Mutating a minibinder against ribosomal protein bL25

The target was large ribosomal subunit protein bL25 from Aliivibrio salmonicida: MKFEAVVRTEQGKGASRRLRHAGKFPAIVYGGTEAPVSIELIHFDVINQMDKPEFYEAIELVIDGATVKVKPQDVQRHAFKPKVEHMDFIRI

The starting design was a 66-residue minibinder: SPLAQYYRRRIMRVIRIYMRAIREAEAAGDVVRARRKQRAFRQTLRHLYRILHQIEEEDEAEAAAQ

Structure prediction before any mutation:
Amino acid sequence: MKFEAVVRTEQGKGASRRLRHAGKFPAIVYGGTEAPVSIELIHFDVINQMDKPEFYEAIELVIDGATVKVKPQDVQRHAFKPKVEHMDFIRI
Amino acid sequence: SPLAQYYRRRIMRVIRIYMRAIREAEAAGDVVRARRKQRAFRQTLRHLYRILHQIEEEDEAEAAAQ
Repeated sequence: MKFEAVVRTEQGKGASRRLRHAGKFPAIVYGGTEAPVSIELIHFDVINQMDKPEFYEAIELVIDGATVKVKPQDVQRHAFKPKVEHMDFIRI
Repeated sequence: SPLAQYYRRRIMRVIRIYMRAIREAEAAGDVVRARRKQRAFRQTLRHLYRILHQIEEEDEAEAAAQ
């Protein structure tokens, strides 16, 4: 399974809130030997796959046209809604 | 704030993950890989702490405005 991702240029609470209002959520990719990348993902695309065991094993992120294999490490979810607030990915 | 706490937990996780990976590379005698992981570790921590610091400044500014 593969998701399109966009590199973020803004950080902080205001930027994160604007992403969520636009139907996106913030995430970070780290691990391996490369520098970390802060990205945004389309919430609808990700949430529809999170009930599948394949999602928790390995996924592909397309970041600026480059494919990166990652594994979800942590998910911050909304307390009362089926929404993703933030996610961590580790490079595999 | 909840976002600040999330980043603090992420930093702790990053420390554990990278420290284990560095120890494994050192135990395997792969000095080049160990050094590369140490560099990535420092870059990742610097990035996460900068974000956390920005969030904490925003939290403080919001509290002061109330």

Every structure and every effect on binding described here was computed, not measured in an experiment.

The site spread across the target's strands and neighbouring loops. The binder's first helix lay against target residues Tyr30, Asp74, Gln76, His86, Asp88 and Ile90. Its second helix ran from the target's Thr33 loop, past Pro36 and Ile28, to Lys13. Each candidate was made by mutating the working design, meaning the best binder so far.

The first candidate combined p.Arg10Leu and p.Val31Gly, and was predicted to perform on a par with the starting design. Binder Arg10 had touched target Ile28, hydrogen-bonded to His86 and formed a salt bridge with Asp88. Leucine kept none of this, and the binder settled into a different pose. Binder position 31 had no stable contact either way. The contacts did not explain the even result, and neither mutation was kept.

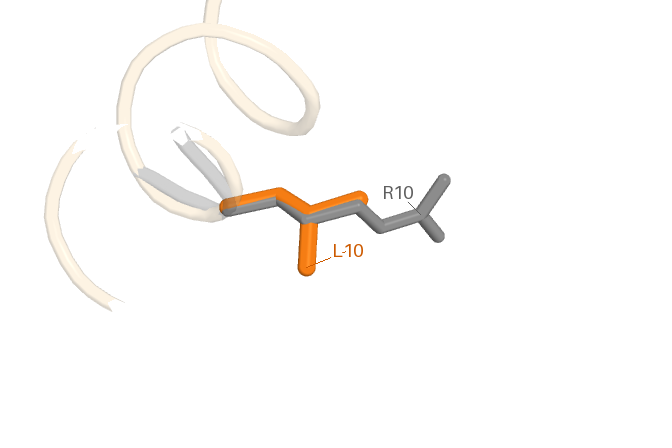
The p.Arg10Leu site with the old binder laid onto the new pose, the old side chain gray and the new one orange; target residues, blue in close-ups, are too distant to draw. The close-ups each come from a single predicted structure, whose polar contacts are dashed; only those that persist from model to model count as bonds in the text.

The p.Arg10Ala and p.Lys37Leu variant looked like a far better binder in the prediction. Alanine gave up the arginine's contacts and only grazed target Asp88, while Leu37 rested against target Gly32 and Thr33, which the lysine had scarcely reached. Binder Pro2 and Tyr6 also gained hydrogen bonds. Leucine may have seated the helix more snugly against the loop, but this pair could not show which mutation mattered. Both entered the working design.

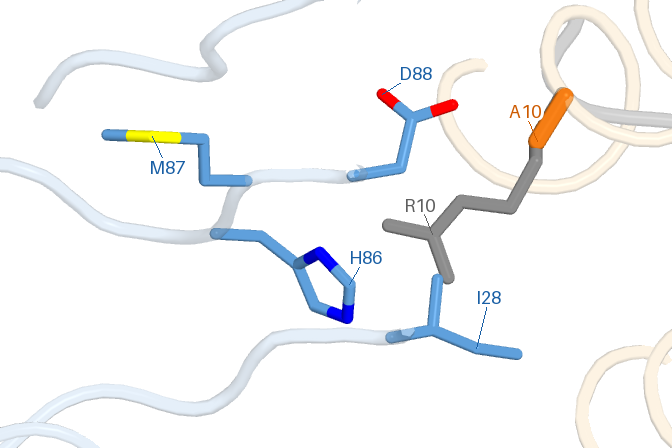
The p.Arg10Ala site with target Ile28, His86, Met87 and Asp88.

Together, p.Val14Phe and p.Glu58Asp rendered the modelled binder less sticky toward the target. Binder Val14 had leaned on target Tyr30, and Glu58 had lain along target Gly12 and Lys13, hydrogen-bonding to the lysine's backbone. The pose changed and both positions lost their hold. The ring may have been too bulky, or the aspartate too short, and the pair was dropped.

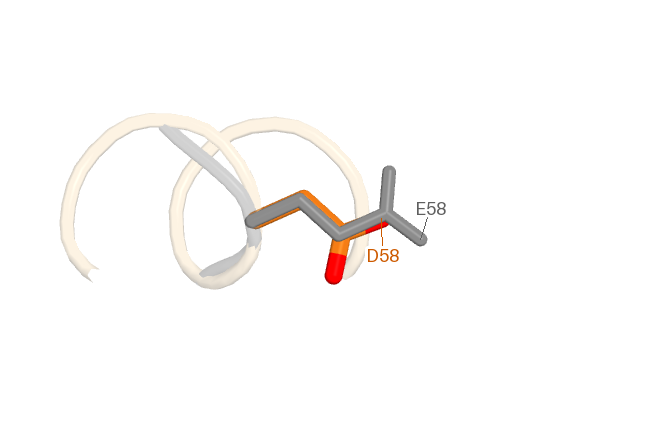
The p.Glu58Asp site, with the old binder laid onto the new pose.

Next came p.Tyr6Ile: likely a far better binder than the working design, by the computation. The tyrosine had covered target Asp74, Gln76, His86 and Met87, with hydrogen bonds to Asp74 and Asp88. Isoleucine touched only Gln76 and His86. Elsewhere, binder Ile17 reached target Gln73, and binder Pro2 lost its backbone hydrogen bond to target Gln76. A compact hydrophobic side chain apparently suited this strand surface better, despite making fewer contacts. The mutation was carried forward.

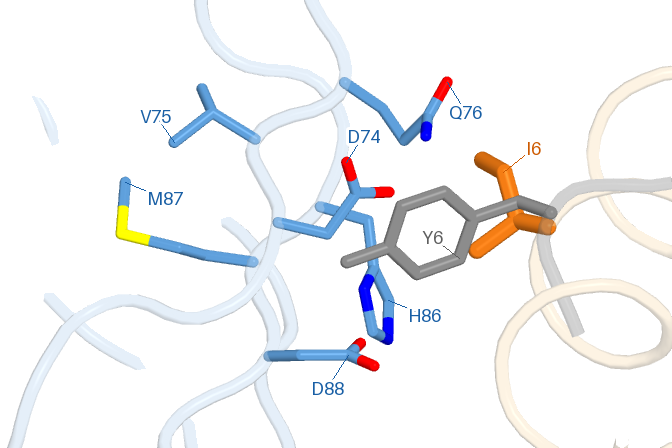
The p.Tyr6Ile site with target Asp74, Gln76, His86 and Asp88.

Against the target, the p.Leu37Ala form was predicted to perform far worse than the working design. Leucine's contacts with target Gly32 and Thr33 disappeared, and the binder shifted. A methyl group was probably too short to reach the loop, which suggested that Leu37 helped hold the pose.

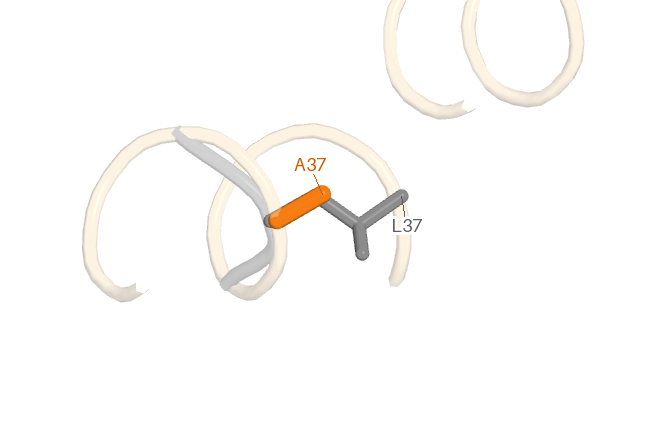
The p.Leu37Ala site, with the old binder overlaid on the new pose.

The p.Tyr18Trp variant looked like a much poorer binder in the model. Binder Tyr18 had sat against target Gly31 and hydrogen-bonded to the backbone of Gly31 and Gly32. Tryptophan found no lasting contact in an altered pose. Though also aromatic, it is larger and lacks the hydroxyl that presumably suited this exposed backbone.

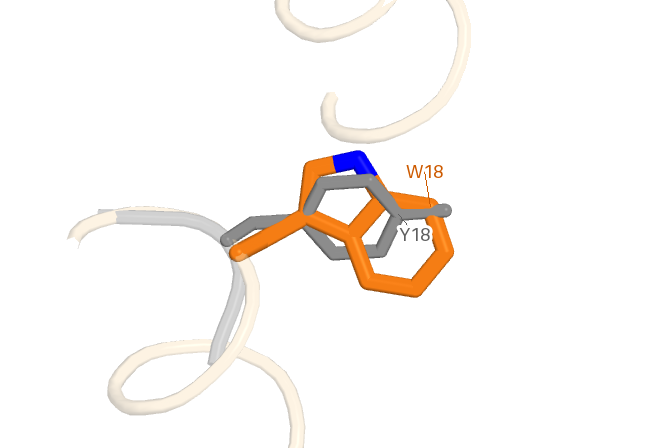
The p.Tyr18Trp site, with the old binder placed on the new pose.

The pair p.Ile6Phe and p.Gln54Glu lowered the binder's predicted stickiness. Phenylalanine spread beyond target Gln76 and His86 to Asp74, Met87 and Asp88, while Glu54 lost the glutamine's hydrogen bond to the backbone of target Gln11. Among other shifts, binder Arg9 gained a salt bridge to target Asp74, but binder Ile17 and Leu37 let go of target Gln73 and Gly32, respectively. Either mutation could have been responsible.

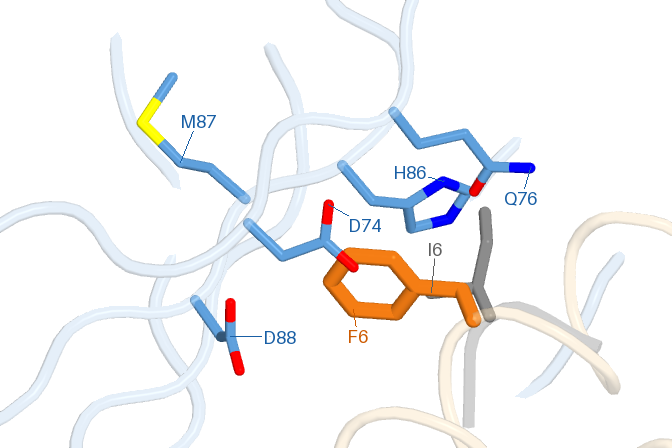
The p.Ile6Phe site with target Asp74, Gln76, His86, Met87 and Asp88.

With p.Ile6Asn, the prediction was a poorer binder than the working design. Asparagine still met target Gln76 and His86 and added a hydrogen bond to the histidine, while binder Ile17 lost target Gln73. Burying an amide means stripping water from it, a cost the new bond may not have repaid.

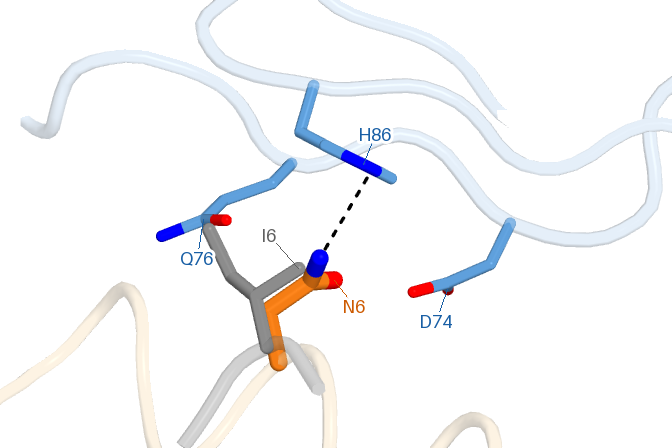
The p.Ile6Asn site with target Asp74, Gln76 and His86.

The form carrying p.Gln43Arg and p.Leu48Phe was computed to perform far worse. Binder Gln43 had rested on target Ala35, and binder Leu48 on target Ile28. This candidate could not be placed reliably, so its contacts were unknown, and crowding by either larger side chain remained only a guess.

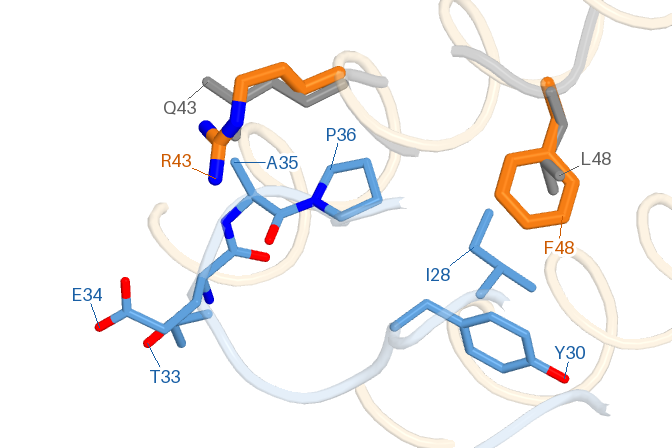
The p.Gln43Arg and p.Leu48Phe variant laid onto the earlier pose, with target Ile28, Tyr30, Ala35 and Pro36.

The p.Glu58Leu variant looked like a far weaker binder in the prediction. The contacts with target Gly12 and Lys13 vanished as the pose changed. Leucine's side chain can neither accept a hydrogen bond nor complement a nearby lysine, so this position seemed to favor a polar, probably acidic, tip.

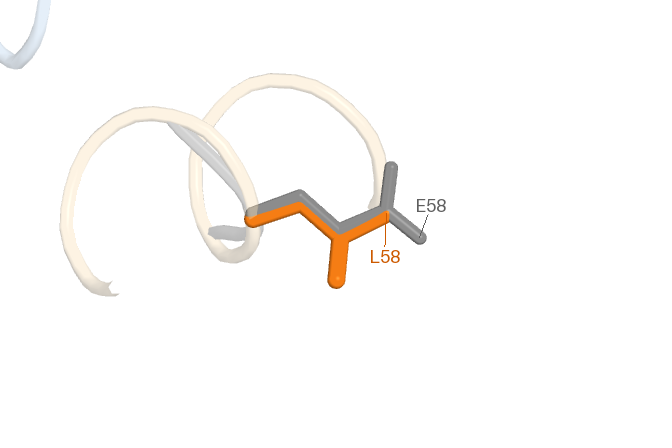
The p.Glu58Leu site, with the old binder laid onto the new pose.

Combining p.Ile6Tyr and p.Thr44Val rendered the binder much less sticky in the model. Tyrosine recovered its hydrogen bonds to target Asp74 and Asp88, and binder Ile17 again lost target Gln73. Valine touched target Tyr30 and Pro36 just as the similarly shaped threonine had. Undoing the earlier gain at binder position 6 could have accounted for the drop, leaving valine's own effect unknown.

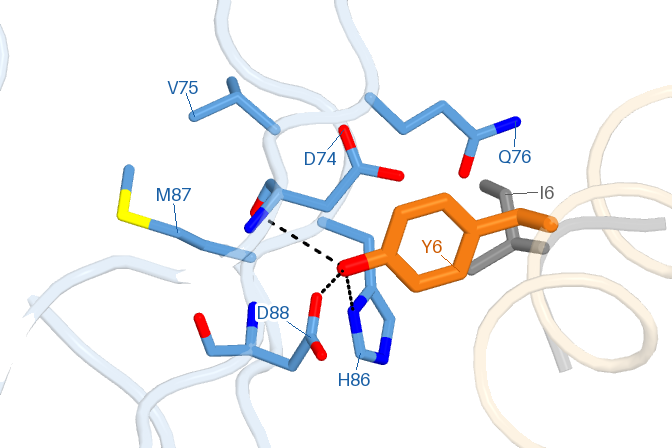
The p.Ile6Tyr site with target Asp74, Gln76, His86 and Asp88.

Then came p.His47Met with p.Glu62Trp: expected to be a far poorer binder than the working design. Binder His47 had lain against target Pro36 and hydrogen-bonded to Ser38, and binder Glu62 had formed a salt bridge with target Lys13. Neither replacement held a contact in the new pose. Losing either polar link might have unsettled the second helix.

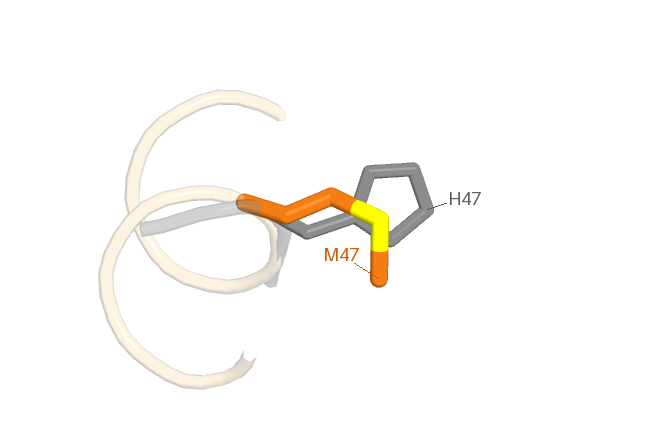
The p.His47Met site, with the old binder overlaid on the new pose.

The p.Leu3Tyr form was predicted to perform about as well as the working design. Tyrosine leaned on target Lys13 as leucine had, suggesting that either could cover the lysine's hydrocarbon stem. Binder Ile17 lost target Gln73 here too, so that contact alone was unlikely to explain the results at binder position 6. Leu3 stayed.

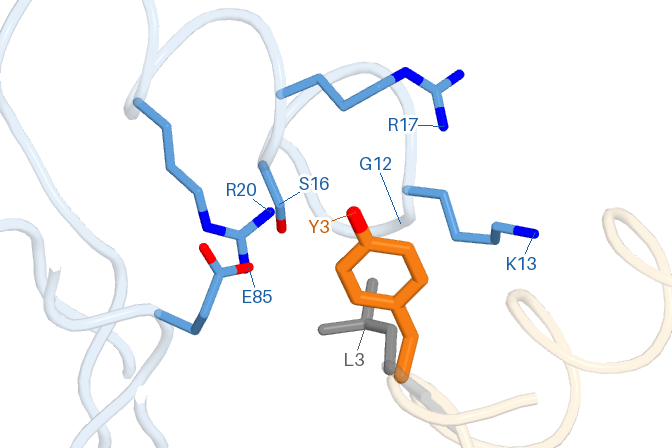
The p.Leu3Tyr site with target Gly12, Lys13, Ser16, Arg17, Arg20 and Glu85.

In the computation, the p.Leu37Gln variant looked like a much worse binder. The pose changed, and the contacts with target Gly32 and Thr33 were gone. Glutamine has the length that alanine lacked, so reach alone seemed insufficient. Leucine's branched, nonpolar end probably mattered too.

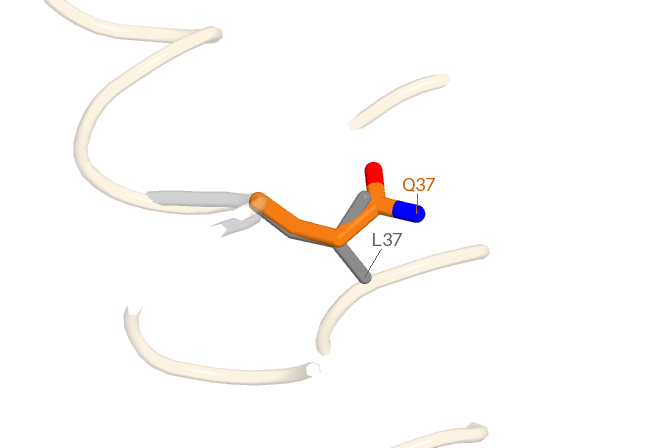
The p.Leu37Gln site, with the old binder placed on the new pose.

The mutation p.Ile17Arg left the modelled binder less sticky. Isoleucine had nestled against target Gln73 and Ile90, whereas arginine stayed on Ile90 and hydrogen-bonded to Gln73. The bond may not have made up for confining a flexible, charged side chain beside a hydrophobic one.

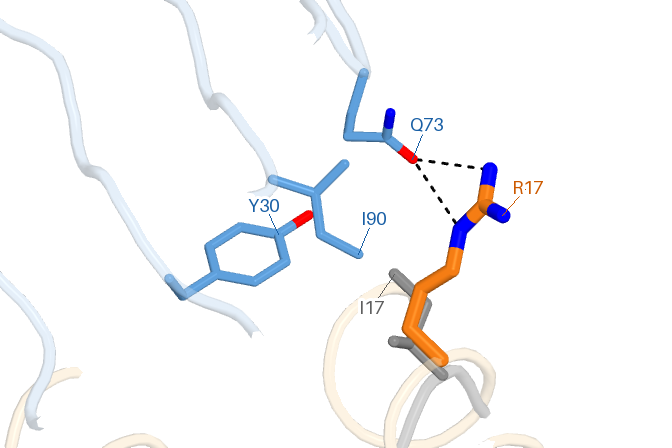
The p.Ile17Arg site with target Tyr30, Gln73 and Ile90.

For p.Leu37Tyr with p.His47Pro, the prediction was a far poorer binder. No dependable pose emerged to show what became of the contacts with target Gly32, Thr33, Pro36 and Ser38. Proline tends to disrupt helices, and other replacements of binder Leu37 had already fared badly, so either mutation might have sufficed.

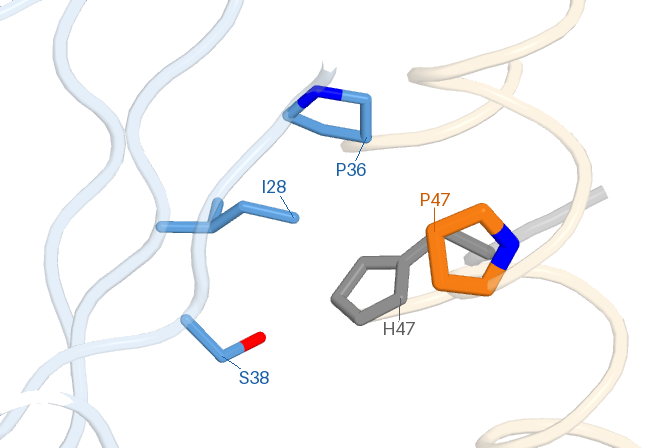
The p.His47Pro site, laid onto the earlier pose, with target Ile28, Pro36 and Ser38.

Against the target, the p.Arg13Ser and p.Glu58Gly form was computed to perform far worse. Binder Arg13 had made salt bridges to target Asp74 and Asp88, and binder Glu58 had held the backbone of target Lys13. Both small replacements lacked stable contacts in a changed pose. The pair probably removed an anchor from each helix, though their shares could not be separated.

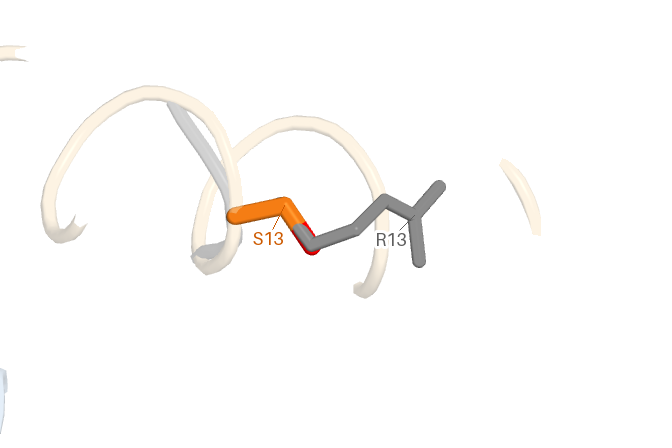
The p.Arg13Ser site, with the old binder laid onto the new pose.

The p.Tyr18Thr variant looked like a far worse binder in the model. The hydrogen bonds to target Gly31 and Gly32 were lost and the binder moved. Threonine has a hydroxyl but holds it close to the helix. Taken with the tryptophan result, this suggested that the loop needed both tyrosine's hydroxyl and its reach.

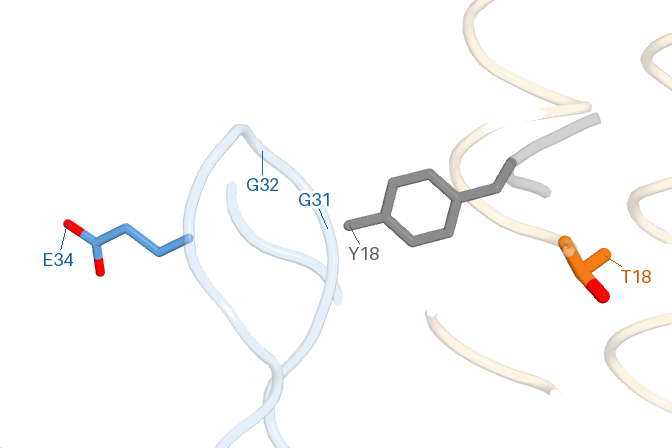
The p.Tyr18Thr site, with the old binder laid onto the new pose beside target Gly31, Gly32 and Glu34.

The best design overall carried p.Tyr6Ile, p.Arg10Ala and p.Lys37Leu. It had a confidently modelled interface and was predicted to bind far better than the start.

Its sequence was: SPLAQIYRRAIMRVIRIYMRAIREAEAAGDVVRARRLQRAFRQTLRHLYRILHQIEEEDEAEAAAQ

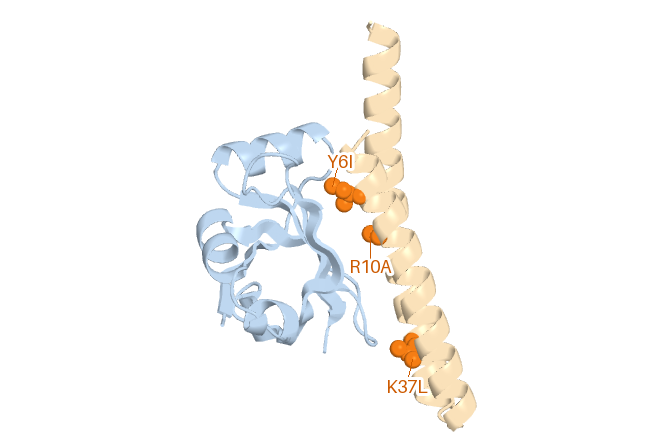
The whole final complex, with the target pale blue, the binder pale orange and the side chains that differ from the start as orange spheres.

Against this target, the predictions favored medium-sized hydrophobic side chains at three binder positions: Ile6 on target Gln76 and His86, Ile17 on target Gln73 and Ile90, and Leu37 on target Gly32 and Thr33. They also favored polar groups able to reach the target's backbone, with binder Tyr18 at the glycine loop and binder Glu58 at target Lys13. Single mutations supported each of these.

The case for other positions was looser, resting on paired mutations. The favored design kept binder Arg13 opposite target Asp74 and Asp88, binder His47 at target Ser38, and binder Glu62 beside target Lys13. It also kept the aliphatic Val14 and Leu48 over target Tyr30 and Ile28. Alanine served at binder position 10, and position 3 accepted leucine or tyrosine.

The predictions argued against aromatic or polar side chains at binder position 6, arginine at 17, small or polar residues at 37, and replacing Tyr18 or Glu58. Added hydrogen bonds did not by themselves improve predicted binding: on the target's strands, a well-fitting isoleucine repeatedly did better than a side chain that made them.